# Minibinder design against a Flavobacteriales sulfotransferase

A lone tryptophan stands out at this site, which otherwise offers many lysines and arginines and a helical stretch rich in hydrophobic side chains. The target is a sulfotransferase family protein from a Flavobacteriales bacterium, and the sequence shown may be a single domain of it. All structures and outcomes here are computed, not measured.

Target sequence: MDTDIMSTKPTKVFCIGFMKTGTTTMNSALTILGYRVSHRSWRLLPAIMKGDWNSVANHAEAWDALEDNPIPLIFKELDQLFPNSKFILTKRDPEKWYQSVSYHIGRLRSPMHEWVFGKGKGLPIEDKDHTIEVFNQHTESVLTYFKERPQDLLVLDVTTDSNWKTICDFLGVSTPSVPFPHSNRSKFEQSKISRPKQKFKFIKKQVFNPMKIGYYSLMGYLPTPETRIKS

The starting design, an 88-residue minibinder: DDDDDDDLTDDELRILRAVQRAFLEAARRNEEIREAFATFLGLVDDDDDDDDDEEIFESFLSLLREAGLSDEELRRVRRLFREFRGSA

Each candidate is made from the best design so far, called the template, and is compared with it. Edits are always in the binder. The first template is the starting design, for which the modelling finds no reliable placement on the target.

Candidate 1. Changing alanine 38 to glycine, in helix 2, gives a predicted gain. The binder now takes a defined position, with Gly38 just grazing the target's Tyr215. So light a touch explains little by itself, but removing the methyl group may let the helix settle closer to the ring. This candidate becomes the template.

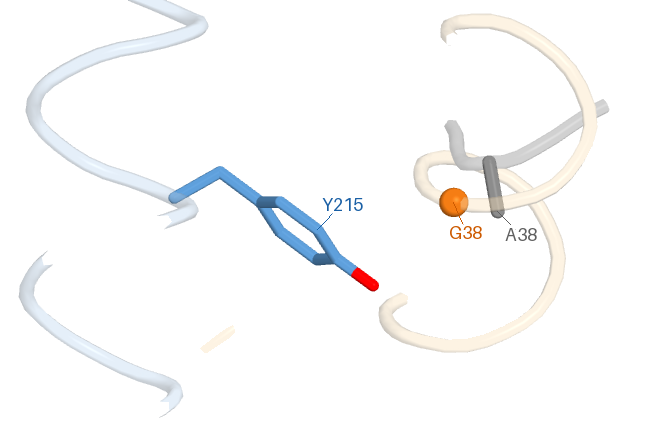
Alanine 38 to glycine beside the target's Tyr215, with the old side chain in gray, the new one in orange and target residues in blue. Dashes in these pictures mark polar contacts in a single prediction; the description keeps to bonds found in a majority of the models.

Candidate 2. With aspartate 6 to glutamate, in the N-terminal loop, the modelled interaction gets weaker. Asp6 lightly touches the target's Lys199 and Phe202, whereas the glutamate version has no dependable placement. The charge is the same, so the extra length may be at fault, though such faint contacts leave the cause unclear. Asp6 stays.

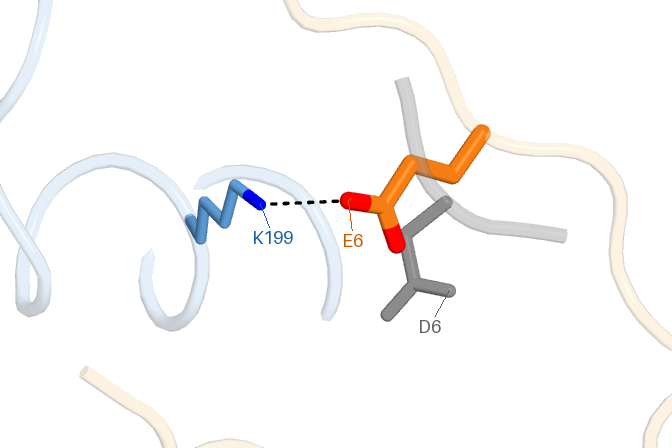
Aspartate 6 to glutamate, with the target's Lys199.

Candidate 3. Glutamine 20 to arginine in helix 1, together with aspartate 45 to asparagine in the loop after helix 2, is predicted to be advantageous. Arg20 gives up the glutamine's hydrogen bond to the backbone of the target's Val207 but still lies against Pro210 and Met211, which suits the long aliphatic stem of arginine. Position 45 trades a salt bridge to the target's Lys212 for packing against Trp42, the site's tryptophan.

Elsewhere, the binder's Arg34 gains contact with the target's Tyr215 and Met219, and its Leu41 with Met211. Binder Phe37 leaves Tyr215, and binder Asp46 loses its salt bridge to Arg43. The new packing may outweigh the lost bonds, but neither edit can be credited alone. Both are carried forward.

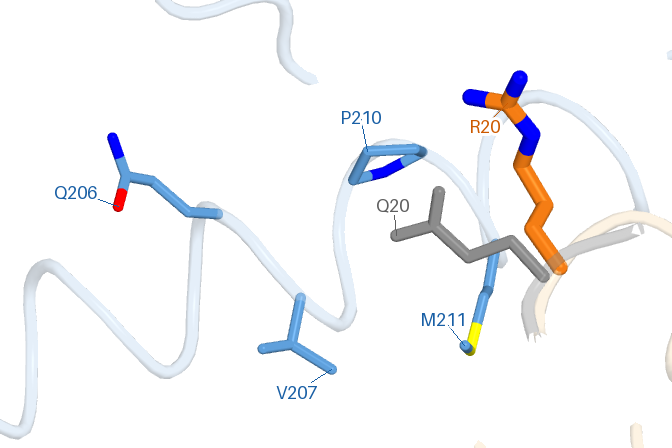
Glutamine 20 to arginine, with the target's Gln206, Val207, Pro210 and Met211.

Candidate 4. Pairing arginine 29 to glutamate in helix 1 with phenylalanine 60 to leucine in helix 3 brings a large predicted loss. Arg29 has no lasting contact with the target, while Phe60 rests on the target's Phe208 and Met211. After the edits, no convincing complex is found. A smaller, non-aromatic leucine may underfill that hydrophobic patch, although the charge reversal at 29 could also disturb the binder itself. Neither edit is kept.

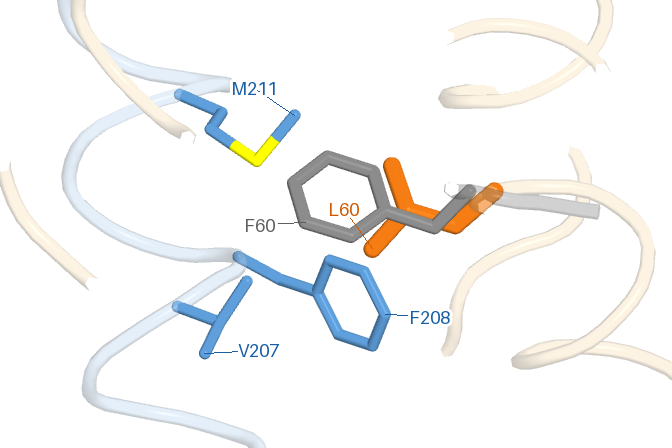
Phenylalanine 60 to leucine, with the target's Val207, Phe208 and Met211.

Candidate 5. Arginine 34 to alanine in helix 2, combined with aspartate 46 to alanine in the following loop, ranks far lower. In the template, Arg34 lies along the target's Tyr215 and Met219 and makes a backbone hydrogen bond with Tyr215, while Asp46 leans on Lys205. The candidate cannot be placed with confidence. Alanine probably offers too little surface to replace this packing, but the two effects are not separated here. The template is unchanged.

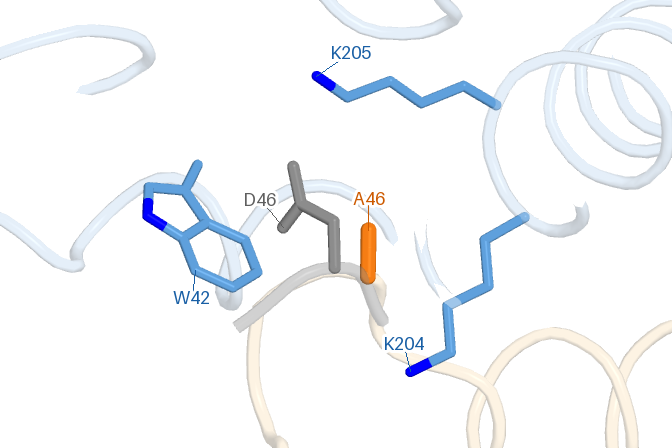
Aspartate 46 to alanine, with the target's Trp42, Lys204 and Lys205.

Candidate 6. Two edits in the N-terminal loop, aspartate 5 to glutamate and leucine 8 to lysine, make the modelled interaction much weaker. Asp5 has a backbone hydrogen bond with the target's Lys199, and Leu8 sits against Gln206. With both replaced, the binder's position becomes uncertain. A lysine near so basic a surface may be repelled, though the glutamate could share the blame. Both edits are dropped.

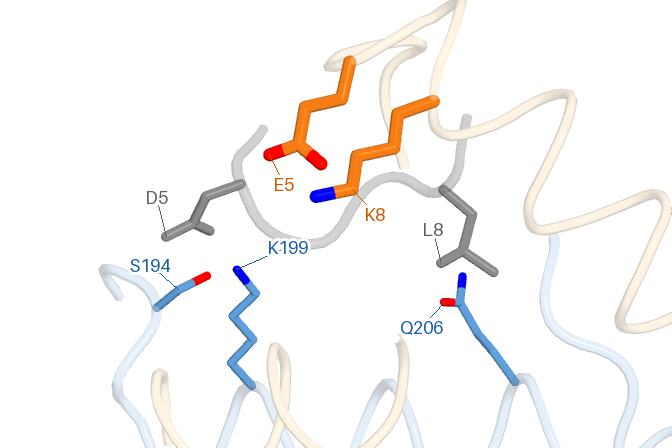
Aspartate 5 to glutamate and leucine 8 to lysine, with the target's Ser194, Lys199 and Gln206.

Candidate 7. Aspartate 48 to glutamate, in the acidic loop between helices 2 and 3, is predicted to be severely damaging. Asp48 forms salt bridges with the target's Arg40 and Arg43, and the glutamate version has no reliable binding arrangement. Since only a methylene group is added, the reach of the carboxylate seems to matter, and the right charge is not enough. Asp48 stays.

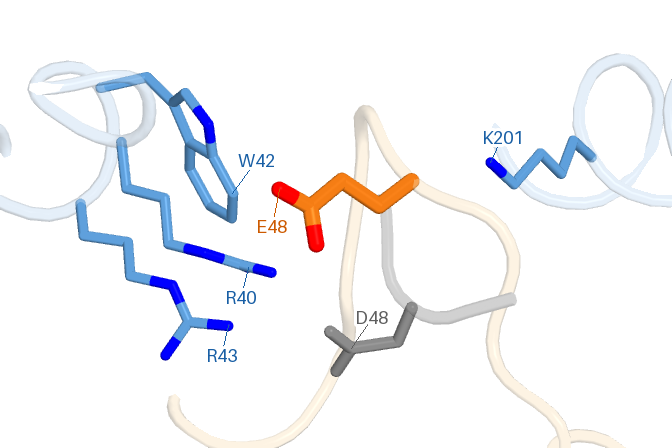
Aspartate 48 to glutamate, with the target's Arg40, Trp42, Arg43 and Lys201.

Candidate 8. For leucine 24 to isoleucine, in helix 1, the result is a large predicted loss. Leu24 fits against the target's Gly214 and Tyr215, where the glycine's lack of a side chain allows a close approach. With isoleucine, no well-defined complex emerges. The two residues are the same size, so shape is the likely issue: isoleucine branches nearer the backbone and is also less favorable in a helix. The template keeps Leu24.

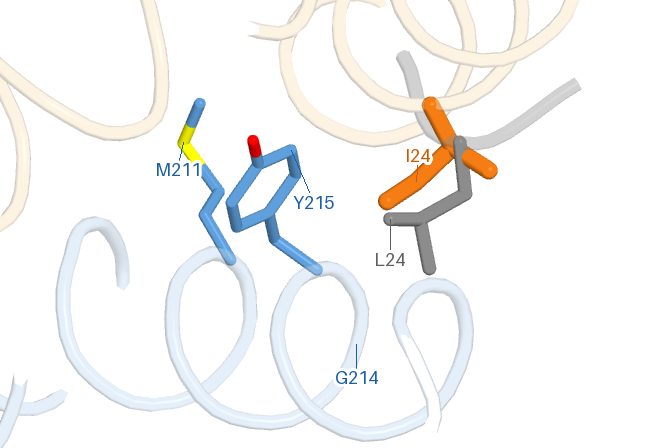
Leucine 24 to isoleucine, with the target's Met211, Gly214 and Tyr215.

Candidate 9. The modelled interaction gets stronger with glycine 42 to aspartate in helix 2 and valine 44 to isoleucine in the loop just beyond. Gly42 has no steady partner, but the binder's new Asp42 touches the target's Pro46, forms a salt bridge with Lys50 and hydrogen-bonds to Tyr216. Ile44 does what valine did, packing against the target's Phe208 and Lys212 with a backbone hydrogen bond to the latter. The binder's Phe81 loses contact with Val207. The new contacts point toward the aspartate, though it is not tested alone. Both edits enter the template.

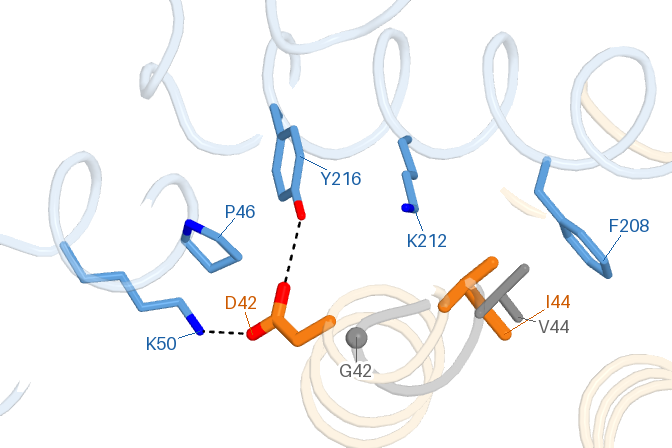
Valine 44 to isoleucine and glycine 42 to aspartate, with the target's Pro46, Lys50, Phe208, Lys212 and Tyr216.

Candidate 10. Glycine 86 to proline, in the C-terminal loop, ranks lower. The glycine makes no consistent contact, whereas proline meets the target's Pro196, Lys197 and Phe200. At the same time, the binder's Asp49 loses its salt bridge to Lys201. The rigid proline may shift the binder enough to cost more than its added packing is worth. It is not adopted.

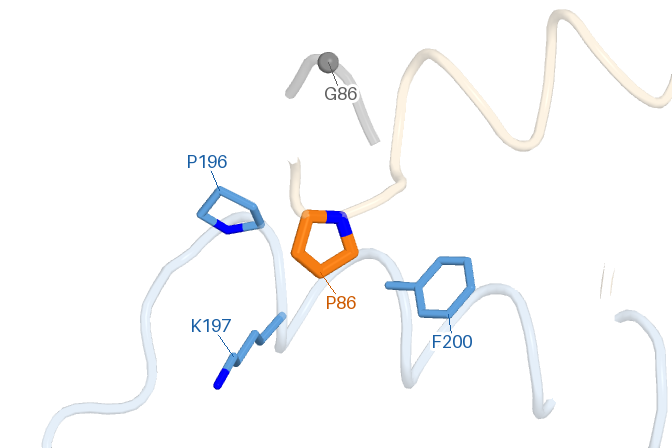
Glycine 86 to proline, with the target's Pro196, Lys197 and Phe200.

Candidate 11. With glycine 38 to valine, in helix 2, the modelled interaction becomes far weaker. Gly38 only brushes the target's Tyr215, and valine leaves the binder without a credible placement. Both alanine and valine fare worse than glycine here, which suggests there is little room for a side chain beside the ring. Gly38 stays.

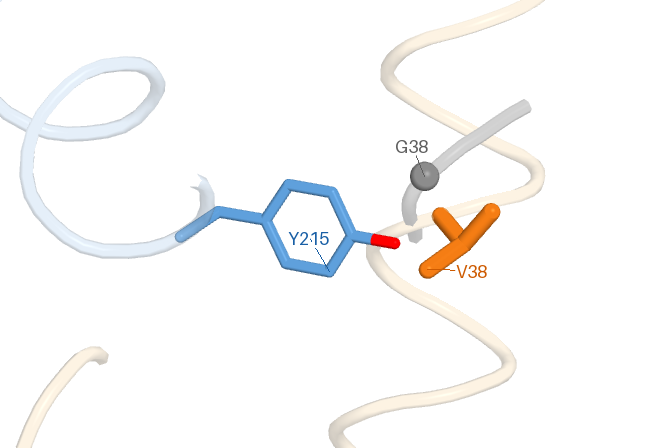
Glycine 38 to valine, with the target's Tyr215.

Candidate 12. Alanine 27 to glutamine in helix 1, along with aspartate 48 to phenylalanine in the acidic loop, gives a large predicted loss. Ala27 is in marginal contact with the target's Leu218, and Asp48 pairs with Arg43. The edited binder finds no settled position. Phenylalanine cannot make that salt bridge, which fits the sensitivity of position 48 in candidate 7, but glutamine might also crowd Leu218. Neither edit is retained.

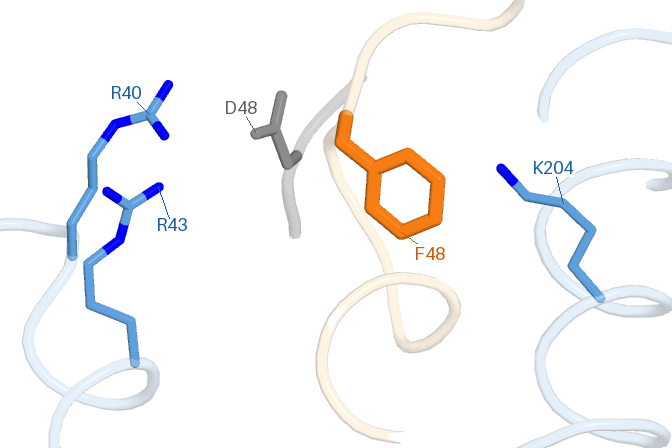
Aspartate 48 to phenylalanine, with the target's Arg40, Arg43 and Lys204.

Candidate 13. Asparagine 45 to alanine and aspartate 48 to glutamate, both in the acidic loop, are together predicted to be damaging. Position 45 leaves the target's Trp42 and only grazes Lys204 and Lys212. Position 48 exchanges its salt bridge to Arg43 for a faint touch on Lys201. The loop appears to slip away from the tryptophan and its neighboring arginine, and either edit could contribute. The template stands.

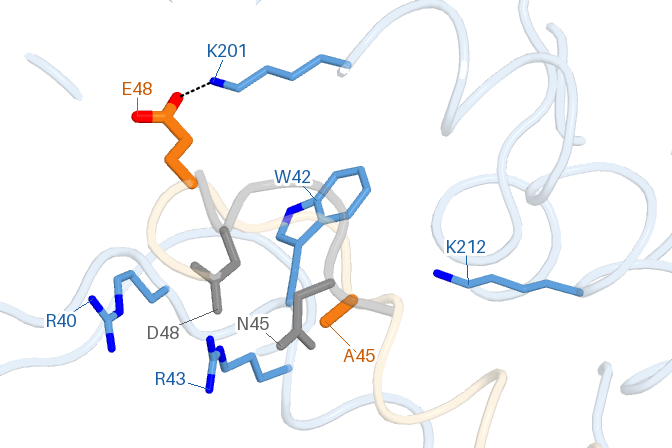
Aspartate 48 to glutamate and asparagine 45 to alanine, with the target's Arg40, Trp42, Arg43, Lys201 and Lys212.

Candidate 14. Isoleucine 44 to valine in the loop, plus aspartate 53 to phenylalanine in helix 3, is predicted to be tolerated, ranking about level with the template. Val44 keeps the same contacts with the target's Phe208 and Lys212. Phe53 still packs against the target's Phe200 but lacks the aspartate's salt bridge to Lys204. New loop contacts may compensate: binder Asn45 makes a backbone hydrogen bond with Lys204, and binder Asp47 makes one with Lys201 as well as a salt bridge to Lys205. With no clear gain, the edits are not taken up.

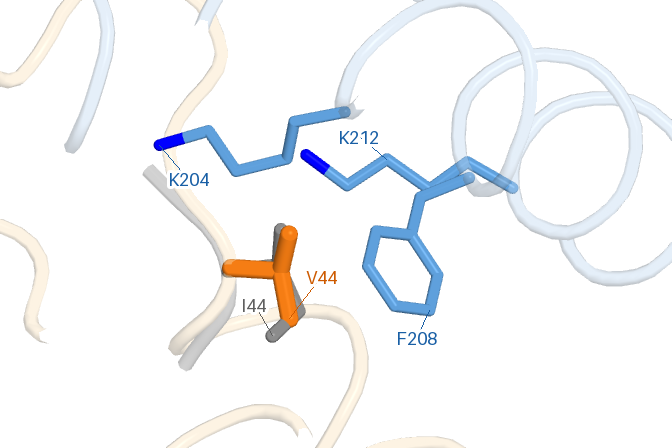
Isoleucine 44 to valine, with the target's Lys204, Phe208 and Lys212.

Candidate 15. The combination of leucine 24 to tyrosine in helix 1 and aspartate 53 to serine in helix 3 ranks far lower. In the template, Leu24 contacts the target's Gly214 and Tyr215, and Asp53 contacts Phe200 and Lys204. No trustworthy complex remains after the edits. Candidate 14 manages without the charge at 53, so suspicion falls on the bulky tyrosine at a position already sensitive to shape, though serine could also weaken the packing on Phe200. Both edits are discarded.

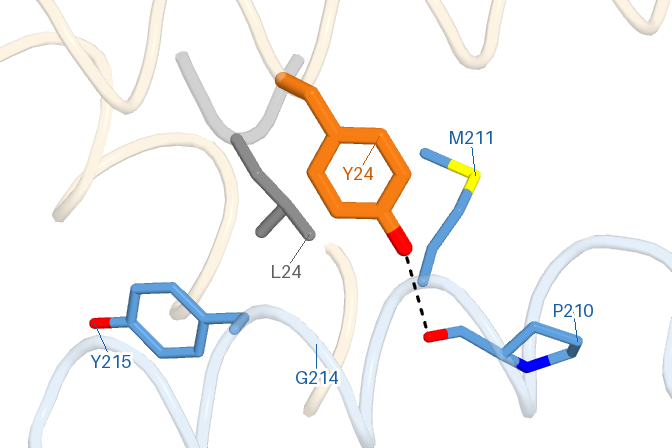
Leucine 24 to tyrosine, with the target's Pro210, Met211, Gly214 and Tyr215.

Candidate 16. Three loop edits, aspartate 48 to glutamate, aspartate 50 to glycine and serine 87 to aspartate, yield a predicted loss. Glu48 leaves the target's Arg43 for a salt bridge with Arg40, packing against Trp42 and a backbone hydrogen bond with Lys201. Position 50, previously without a steady partner, now skims Lys204, and position 87 has none before or after. Meanwhile the binder's Asp42 loses its contacts with the target's Pro46 and Tyr216, and its Ile44 loses the backbone hydrogen bond with Lys212. The loop may be accommodating glutamate at the expense of the residues upstream. None of the edits is kept.

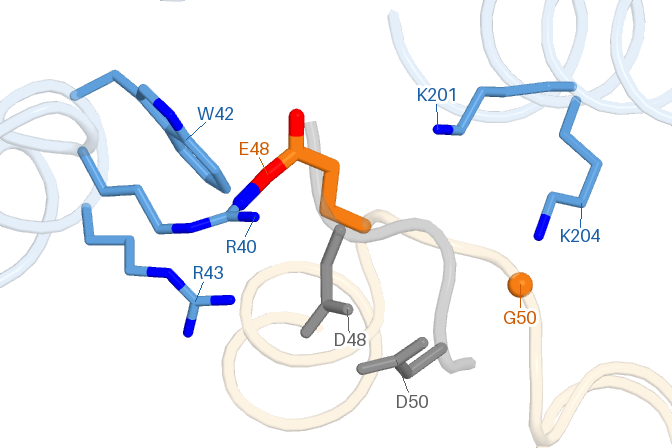
Aspartate 48 to glutamate and aspartate 50 to glycine, with the target's Arg40, Trp42, Arg43, Lys201 and Lys204.

Candidate 17. On its own, aspartate 46 to alanine in the acidic loop makes the modelled interaction weaker. Both residues lie against the target's Lys205, so the contacts do not explain the drop. The loss of negative charge near several lysines is one possibility. The setback is smaller than in candidate 5, hinting that Arg34 matters there too, although the templates differ. Asp46 stays.

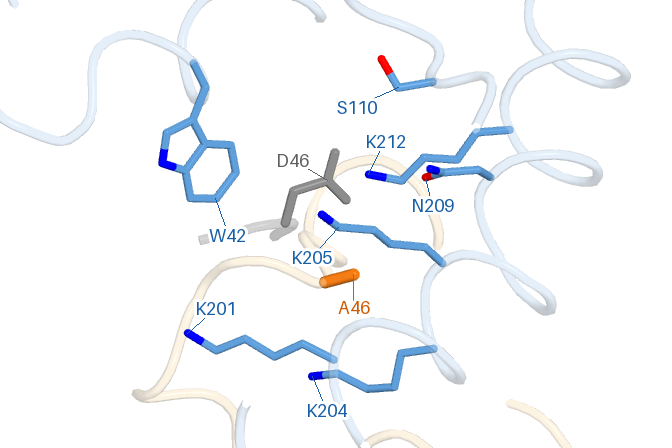
Aspartate 46 to alanine, with the target's Trp42, Lys201, Lys204, Lys205 and Lys212.

Candidate 18. Aspartate 4 to serine in the N-terminal loop, leucine 16 to phenylalanine in helix 1 and isoleucine 44 to valine in the loop after helix 2 yield a predicted gain. Position 4 has no steady contact in either form. Phe16 rests on the target's Val207 as leucine did, and Val44 keeps its contacts with Phe208 and Lys212. The new contacts arise elsewhere: binder Asp6 forms a salt bridge with the target's Arg195 and a backbone hydrogen bond with Gln206, and binder Asp7 pairs with Arg107. Better seating of the N-terminal loop may explain the gain, but no single edit can claim it. All three are carried forward.

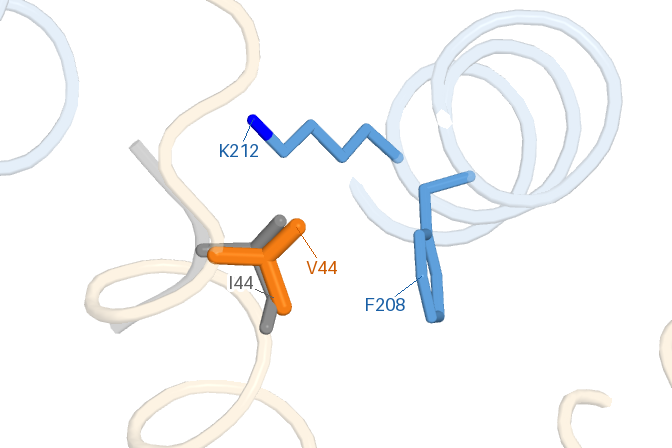
Isoleucine 44 to valine, with the target's Phe208 and Lys212.

Candidate 18 is the best design overall, ranking far higher than the start and with a confidently predicted interface. It differs from the start by Ser4, Phe16, Arg20, Gly38, Asp42 and Asn45, as position 44 has returned to valine.

Final sequence: DDDSDDDLTDDELRIFRAVRRAFLEAARRNEEIREAFGTFLDLVNDDDDDDDDEEIFESFLSLLREAGLSDEELRRVRRLFREFRGSA

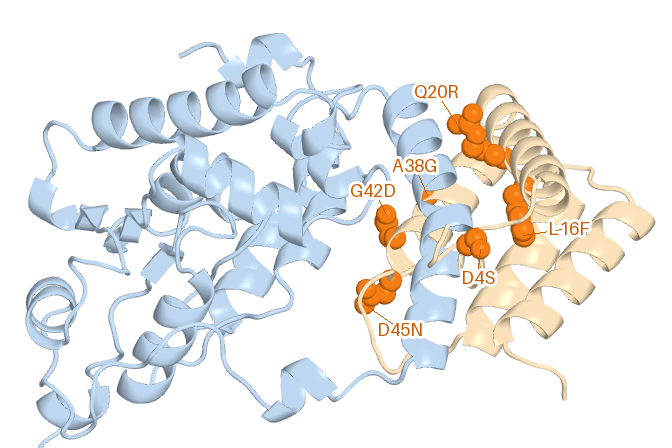
The final complex, with the target in pale blue, the binder in pale orange and the side chains that differ from the start as orange spheres.

The predictions favor a binder that covers the target's helix from Phe200 to Met219 with closely fitted nonpolar surface. Binder Leu24 sits on Gly214 and Tyr215, Phe60 on Phe208 and Met211, and the stems of Arg20 and Arg34 on Pro210 and Met211 and on Tyr215 and Met219, respectively. Phe16 covers Val207, position 44 accepts valine or isoleucine, and position 38 does best as glycine. The binder's Phe23, Phe40, Leu41, Phe81 and Phe84 add further packing, though no edit tests them.

Around that core, the predictions favor well-placed aspartates facing the target's basic residues: binder Asp48 at Arg40 and Arg43, Asp42 at Lys50, Asp6 at Arg195, Asp7 at Arg107, and the rest of the acidic loop at Lys201, Lys204 and Lys205. The binder's Asn45 lies against the target's Trp42.

On the evidence of single edits, the predictions argue against glutamate at 6 or 48, isoleucine at 24, alanine or valine at 38, alanine at 46 and proline at 86. With less certainty, because these edits come in pairs, they also discourage shrinking Phe60 or Arg34, tyrosine at 24 and lysine at 8.